The target is an acetyltransferase family protein from Pediococcus claussenii.

Target sequence: MEKQTILAEKQIIKTKRLLLRPVRLDDAKDMYEYTSNPDVVRYTTMTTATSVKQTYDGIAEFFIANPVGKWGIESLAEERLIGTIDLRLDSNNNAAEIGYALNEKFWGNGFMPEAASVVLKLGFEELKLHRIYAVHDIDNPNSGRVMKKIGMQKEGVLREAAYIKNRYINHCVHSILSTEYFGKNV

Starting nanobody, numbered sequentially along the chain: QVQLQESGGGLVQAGGSLRLSCAASGRIYSGFIIGWFRQAPGKEREFVAAIRWGDGSTNYADSVKGRFTISRDNAKNTVYLQMNSLKPEDTAVYYCAALDGFSGHVRYRYWGQGTQVTVSS

Here is the predicted structure of the unmutated complex.
Amino acid sequence: MEKQTILAEKQIIKTKRLLLRPVRLDDAKDMYEYTSNPDVVRYTTMTTATSVKQTYDGIAEFFIANPVGKWGIESLAEERLIGTIDLRLDSNNNAAEIGYALNEKFWGNGFMPEAASVVLKLGFEELKLHRIYAVHDIDNPNSGRVMKKIGMQKEGVLREAAYIKNRYINHCVHSILSTEYFGKNV
Amino acid sequence: QVQLQESGGGLVQAGGSLRLSCAASGRIYSGFIIGWFRQAPGKEREFVAAIRWGDGSTNYADSVKGRFTISRDNAKNTVYLQMNSLKPEDTAVYYCAALDGFSGHVRYRYWGQGTQVTVSS
């Protein structure tokens, strides 16, 4: 079965505290809450949102128009969207890049490691990926901690690898191999 | 998926002009940022200019401000880089790249194959 088909079938993933599901238009206010927060978007390519309408249009154009491999993170307790996570296939290398954003109000509670762990499970167990990786701004204090908690290893730093928001950014790369996910036997 | 194809490179004398094109196939969202990068032999790849697809807002490297203009044509799904007052130090392979602007990622996902620009003195 093609990896794209498997991703399309796995639009709903439930964890202990979270529901990973397609982003909907009625998520706009919840998404705006964190995309309008400079502390959340500072270390990403996201532009700080300036209106709920801008966010609403973005949901239609980015999330709904091409939903495969993209999940909204809904808190089961709060019954609302608190972030997003996605898995970008790198099919030529049997690999994928994981990316995410989380509302600052929910940082420090293990929510992103919880969400990322089930995405890794999907990637290794169902997509049969060899490698999953993440690239972050080295100045982002939270990214390395999340990656370590889900079992990724730091590979290195790509110095001044991108120019974003009027500055050069050092990319920190973390990855996990299928042999590491399944244990020490390979 | 988005595929990018550059064209318009070539040889030009210093002080001359060229226009590069980046044709996109696939869906380009209003939040996408499409940019130009360049890499001279033996040098690191560097940012040149970028445009946000939806509102047309632009950003330029200091080294090209006032000489280069980035623009878009929504009907042709194409981004242009008008390069005026070219200097020998503008000699490089020019790459088009795109990012979605809505995810937590930090790197440009889609890249073209590049087009050579050579500025002779």

Every structure here is predicted, and each verdict on binding is computed from the modelled interface rather than measured.

The first design, L99G+G101S, is expected to be a much weaker binder than the starting nanobody, which remains the reference. In CDR3, L99 rests against the target's T45, while G101 only grazes target residues T45 to T47. Glycine gives up that packing and may loosen the loop, but the variant cannot be placed reliably, and the two replacements cannot be separated.

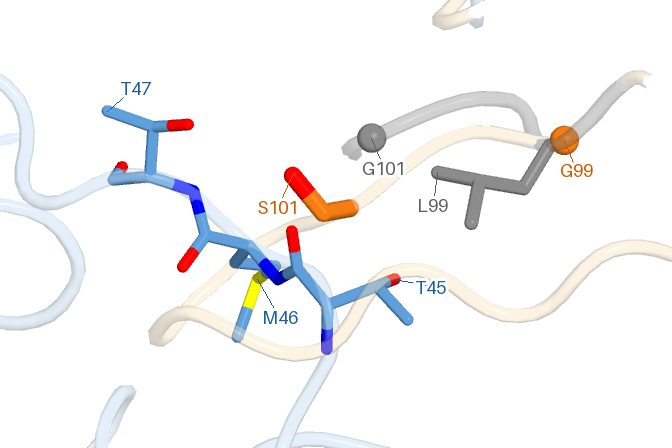
L99G+G101S laid onto the earlier pose near T45, M46 and T47, with old side chains gray, new ones orange and target residues blue. Each close-up shows one of several predicted models, with close polar atoms joined by dashes; the text follows the consensus of the predictions, so the two can differ.

R52T+G104S leaves the prediction essentially unchanged and is not kept. CDR2 loses the hydrogen bond from R52 to the target's T47, while S104 gains hydrogen bonds to the backbone of the target's Y100. The binder's H105 also gives up a backbone hydrogen bond to target T45, so gains and losses may cancel.

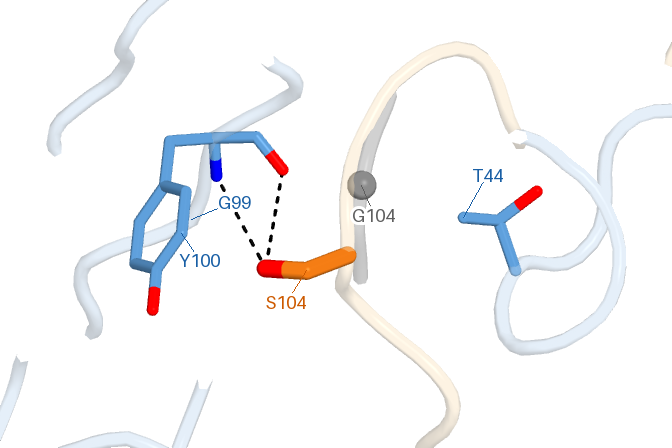
G104S beside the target's T44, G99 and Y100.

D100M+V106Y is predicted to destabilize the complex severely. The binder's D100 lies against target F62 and pairs with target R88, and V106 nestles among the target's V135, H136 and H171. Methionine removes the charge, and tyrosine may be too large for a site that suits valine, though no dependable pose emerges to confirm either idea.

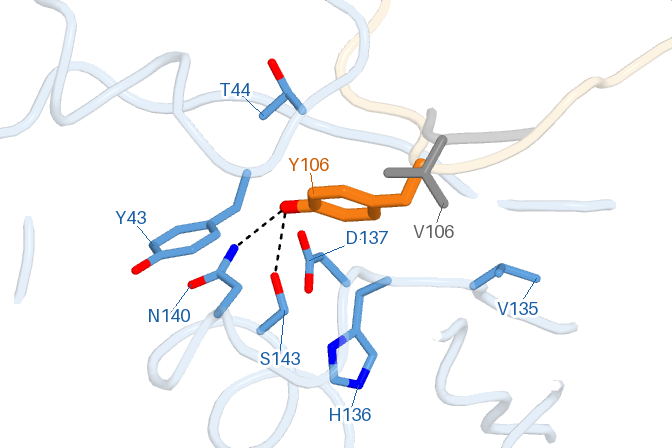
V106Y among the target's Y43, T44, V135, H136 and D137.

Y29L+G31F+N59L+G104I comes out behind in the prediction. Of the original residues, only Y29 in CDR1 makes substantial contact, lying on the target's E61 and F62. Losing its ring could matter, as could the new hydrophobic groups elsewhere, but the binding mode is too uncertain to tell.

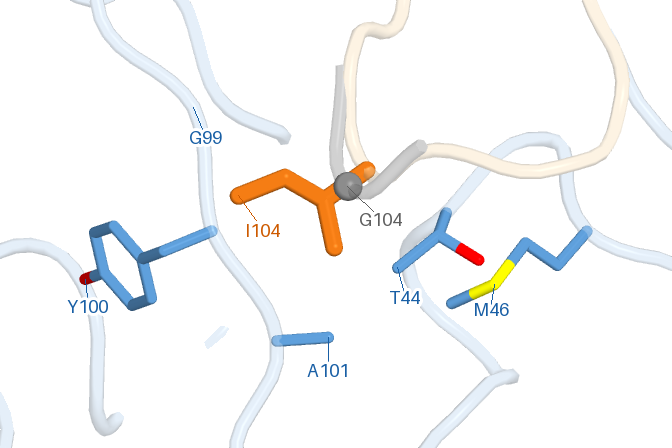
G104I near the target's T44, M46 and Y100.

With R27H+G101S the predicted effect is positive, and this design becomes the reference. R27 only brushed the target's E61 and H27 has no persistent contact, while S101 skims target T45 to T47 much as glycine did. The binder's V106 now also packs against target T44, but the contacts do not really explain the gain. Since G101S is tolerated here, L99G looks the likelier problem in the first design.

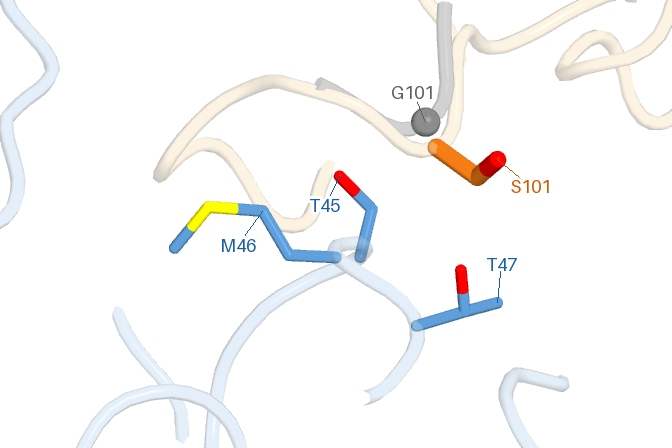
G101S alongside the target's T45, M46 and T47.

S103Y+Y108K falls far behind the reference in the prediction. S103 sits against the target's F62 and hydrogen bonds to its R88 and T45, whereas Y108 hardly reaches target Y163. A rigid ring at 103 may fit poorly in the middle of the interface, but the model settles on no clear arrangement, and the lysine could be equally responsible.

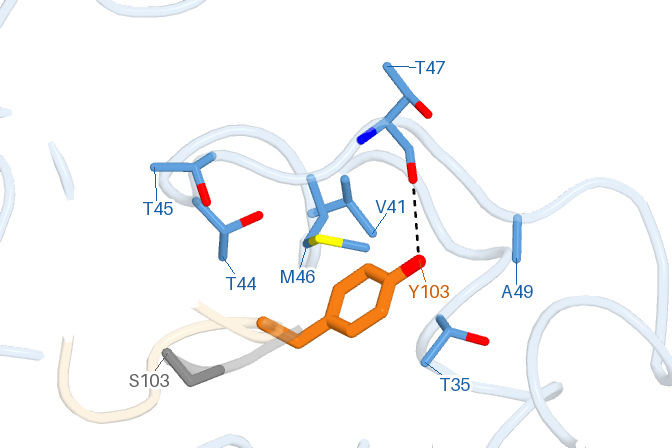
S103Y near the target's T44, T45, M46 and T47.

Y29W+F102L+R107K+Y108R is expected to be a far weaker binder, with no trustworthy pose. F102 covers a largely hydrophobic helical patch formed by the target's M31, G58, F62 and F63, and leucine offers less surface to it. Lysine keeps the charge of R107 but may not reproduce its salt bridge with target E97. The tyrosines at binder positions 29 and 108 go too, so the cause stays open.

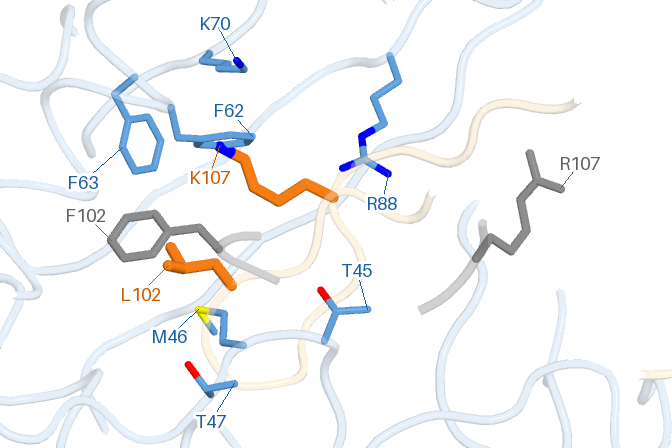
F102L+R107K laid onto the earlier pose, with the target's M46, F62, F63 and R88.

For R52Y+D100R+S103M+R107Y, the predicted effect is strongly negative. R52 is by now marginal, but the other replacements remove the salt bridges from D100 to target R88 and from R107 to target E97, along with the S103 hydroxyl that bonds to R88. Disrupting so much of this polar network may be why no convincing complex is found.

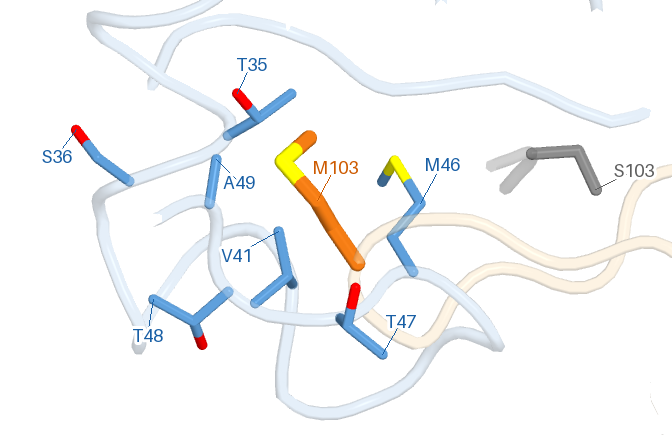
S103M laid onto the earlier pose near the target's T35, M46, T47 and A49.

H105F+R107N is also predicted to destabilize the complex greatly. H105 reaches into the target's sheet and hydrogen bonds to D86, R88 and E97, which a phenyl ring cannot do, and asparagine cannot replace the salt bridge from R107 to target E97. This charged patch probably wants polar partners, although the variant's own contacts are unresolved.

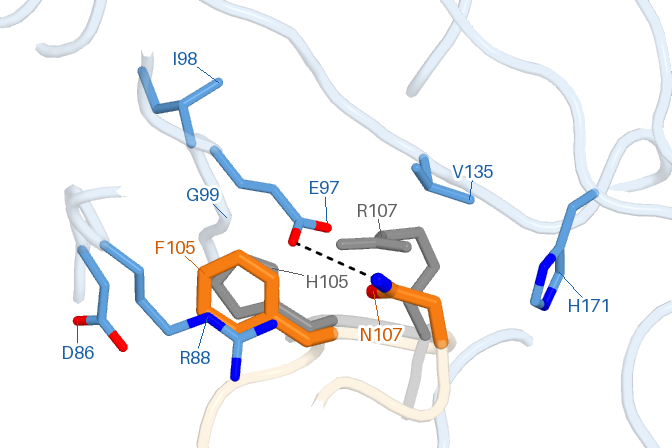
H105F+R107N facing the target's D86, R88, E97 and H171.

Y108M on its own is expected to give a weaker binder. The tyrosine makes only glancing contact with the target's Y163, and methionine makes none that lasts. Elsewhere, the binder's D100 loses its backbone hydrogen bond to target T45 and R52 gains a bond to that residue's backbone. With so little direct contact at stake, Y108 may work by supporting the shape of CDR3.

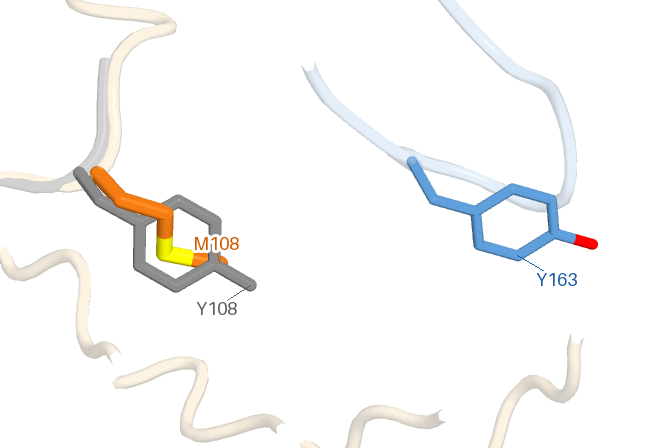
Y108M near the target's Y163.

In the prediction, Y29T+F102Y+S103Y+R107S trails the reference by a wide margin and has no well-defined pose. It shortens the side chain lying on target E61 and F62, brings a hydroxyl to the hydrophobic patch under F102, repeats the ring at 103 and removes the R107 salt bridge to target E97. Any of these could contribute.

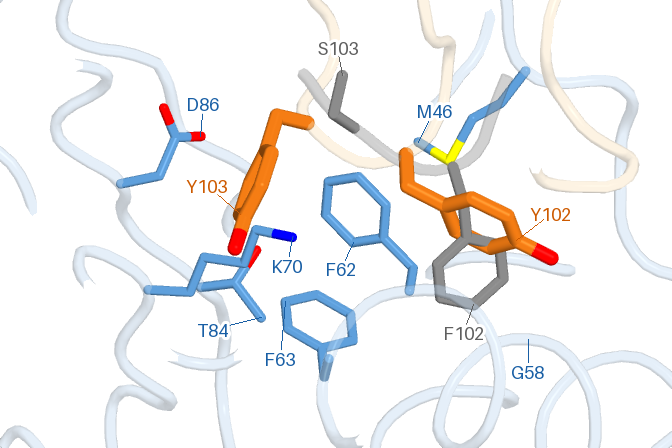
F102Y+S103Y near the target's M46, G58, F62 and F63.

Y29L+S30K+Y108F+R109G has a negative predicted effect. One might expect relief from removing R109, which lies against the like-charged R88 of the target, or attraction between K30 and target E61. Any such benefit seems outweighed, perhaps by altering Y29 and Y108, but the model cannot position this variant with confidence.

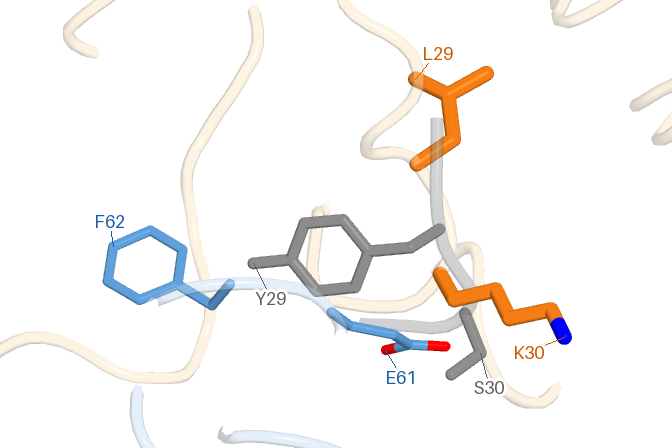
Y29L+S30K beside the target's E61 and F62.

R52H+L99H+F102W+H105D is predicted to stabilize the complex and becomes the reference. W102 stays on the target's G58 and F62, trades its M31 and F63 for Q54, and hydrogen bonds to its E61. D105 keeps the backbone bonds to target T45 and replaces the histidine's network with a salt bridge to target R88, despite lying near the acidic E97. The binder's D100 meanwhile loses its own bridge to R88.

H99 still packs against target T45, H52 has no regular partner, and framework F37 now meets target Y163. The larger ring and the new charge pair are plausible sources of the gain, but neither is tested alone.

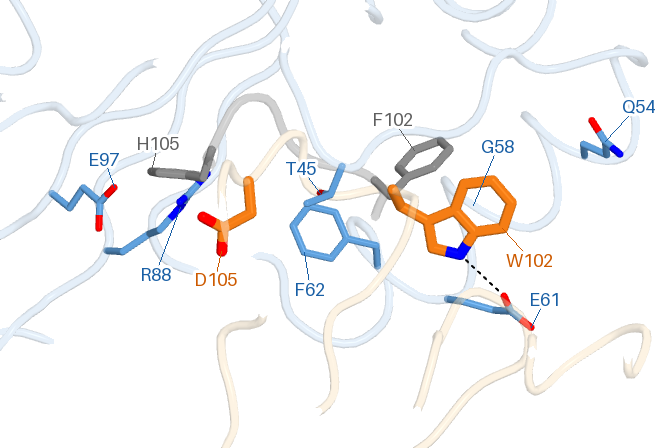
F102W+H105D with the target's T45, Q54, G58, E61, F62, R88 and E97.

S103K+G104V comes out ahead in the prediction and is carried forward. Where G104 made only fleeting contacts, valine packs against the target's M46 and Y100, and its backbone bonds to target R88. K103 keeps the contact with target F62 and lies along R88, despite their like charges. W102 also extends to the target's M31 and T35. Better hydrophobic filling probably outweighs the repulsion, though the two replacements share the result.

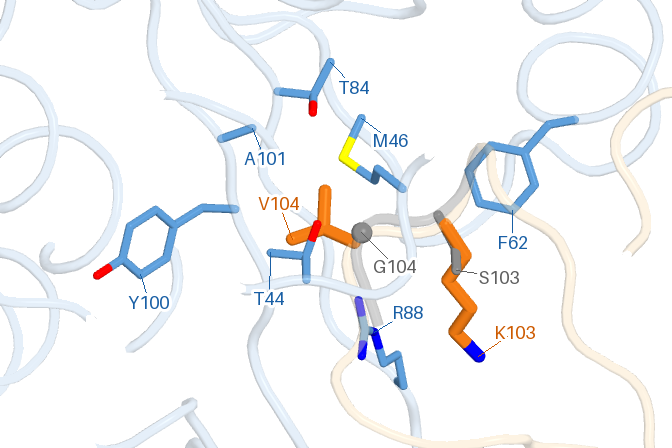
S103K+G104V among the target's T44, M46, F62, R88 and Y100.

H99L, which restores the original leucine, is expected to be a stronger binder and becomes the reference. Both side chains pack against the target's T45, and the binder's V104 now reaches target T44 as well. Leucine may suit the threonine's methyl group better and help seat the loop. This suggests that the earlier design carrying L99H improved in spite of that replacement.

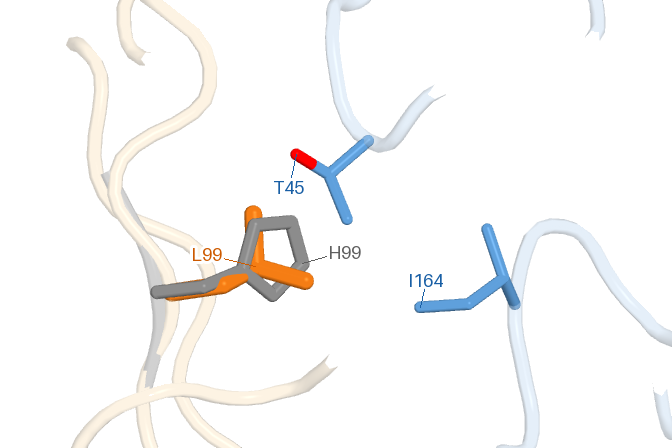
H99L near the target's T45 and I164.

H27L+Y29H+S101D+Y108P is predicted to be strongly destabilizing and is dropped. H27 by now hydrogen bonds to the target's E61, which leucine's side chain cannot do, and Y29 packs against the same residue. Aspartate puts a charge where S101 touches target T47, and proline may distort CDR3. With no reliable pose, these remain conjectures.

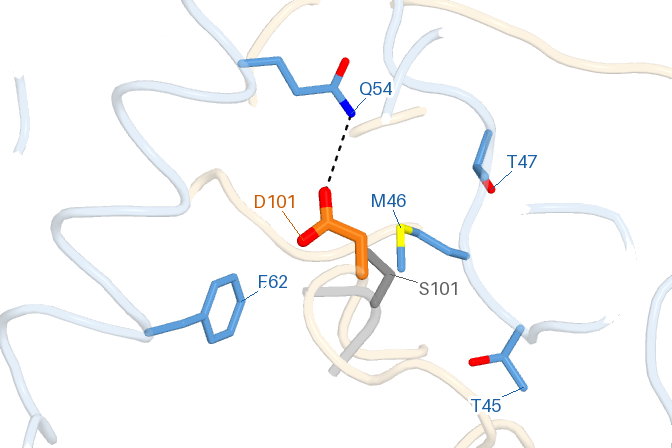
S101D near the target's T45, M46 and T47.

The best design is therefore the one obtained with H99L. It differs from the start by R27H+R52H+G101S+F102W+S103K+G104V+H105D, has a confidently modelled interface, and is expected to be a much stronger binder.

Final sequence: QVQLQESGGGLVQAGGSLRLSCAASGHIYSGFIIGWFRQAPGKEREFVAAIHWGDGSTNYADSVKGRFTISRDNAKNTVYLQMNSLKPEDTAVYYCAALDSWKVDVRYRYWGQGTQVTVSS

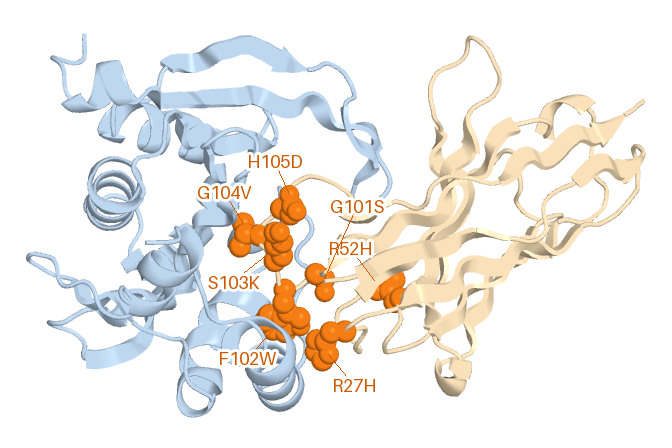
The whole final complex, with the target pale blue, the binder pale orange and side chains that differ from the start as orange spheres.

The predictions favor a binder whose CDR3 carries most of the interface. That means leucine at 99 against target T45, a large aromatic such as tryptophan at 102 on the helices around target G58 and F62, and compact valines at 104 and 106, against the target's M46 and Y100 and its V135, H136 and H171 respectively. Position 105 fares well as a polar residue whose backbone bonds to target T45, and 107 as an arginine paired with target E97. Serine at 101 and lysine at 103 fit this arrangement. Outside CDR3, H27 and Y29 engage target E61, while framework F37 and F47 rest on target Y163.

The predictions argue against replacing Y108, however slight its contact. They also disfavor replacing Y29, D100 or R107, and placing glycine at 99, tyrosine at 103 or 106, or phenylalanine at 105, although those warnings come only from combined replacements.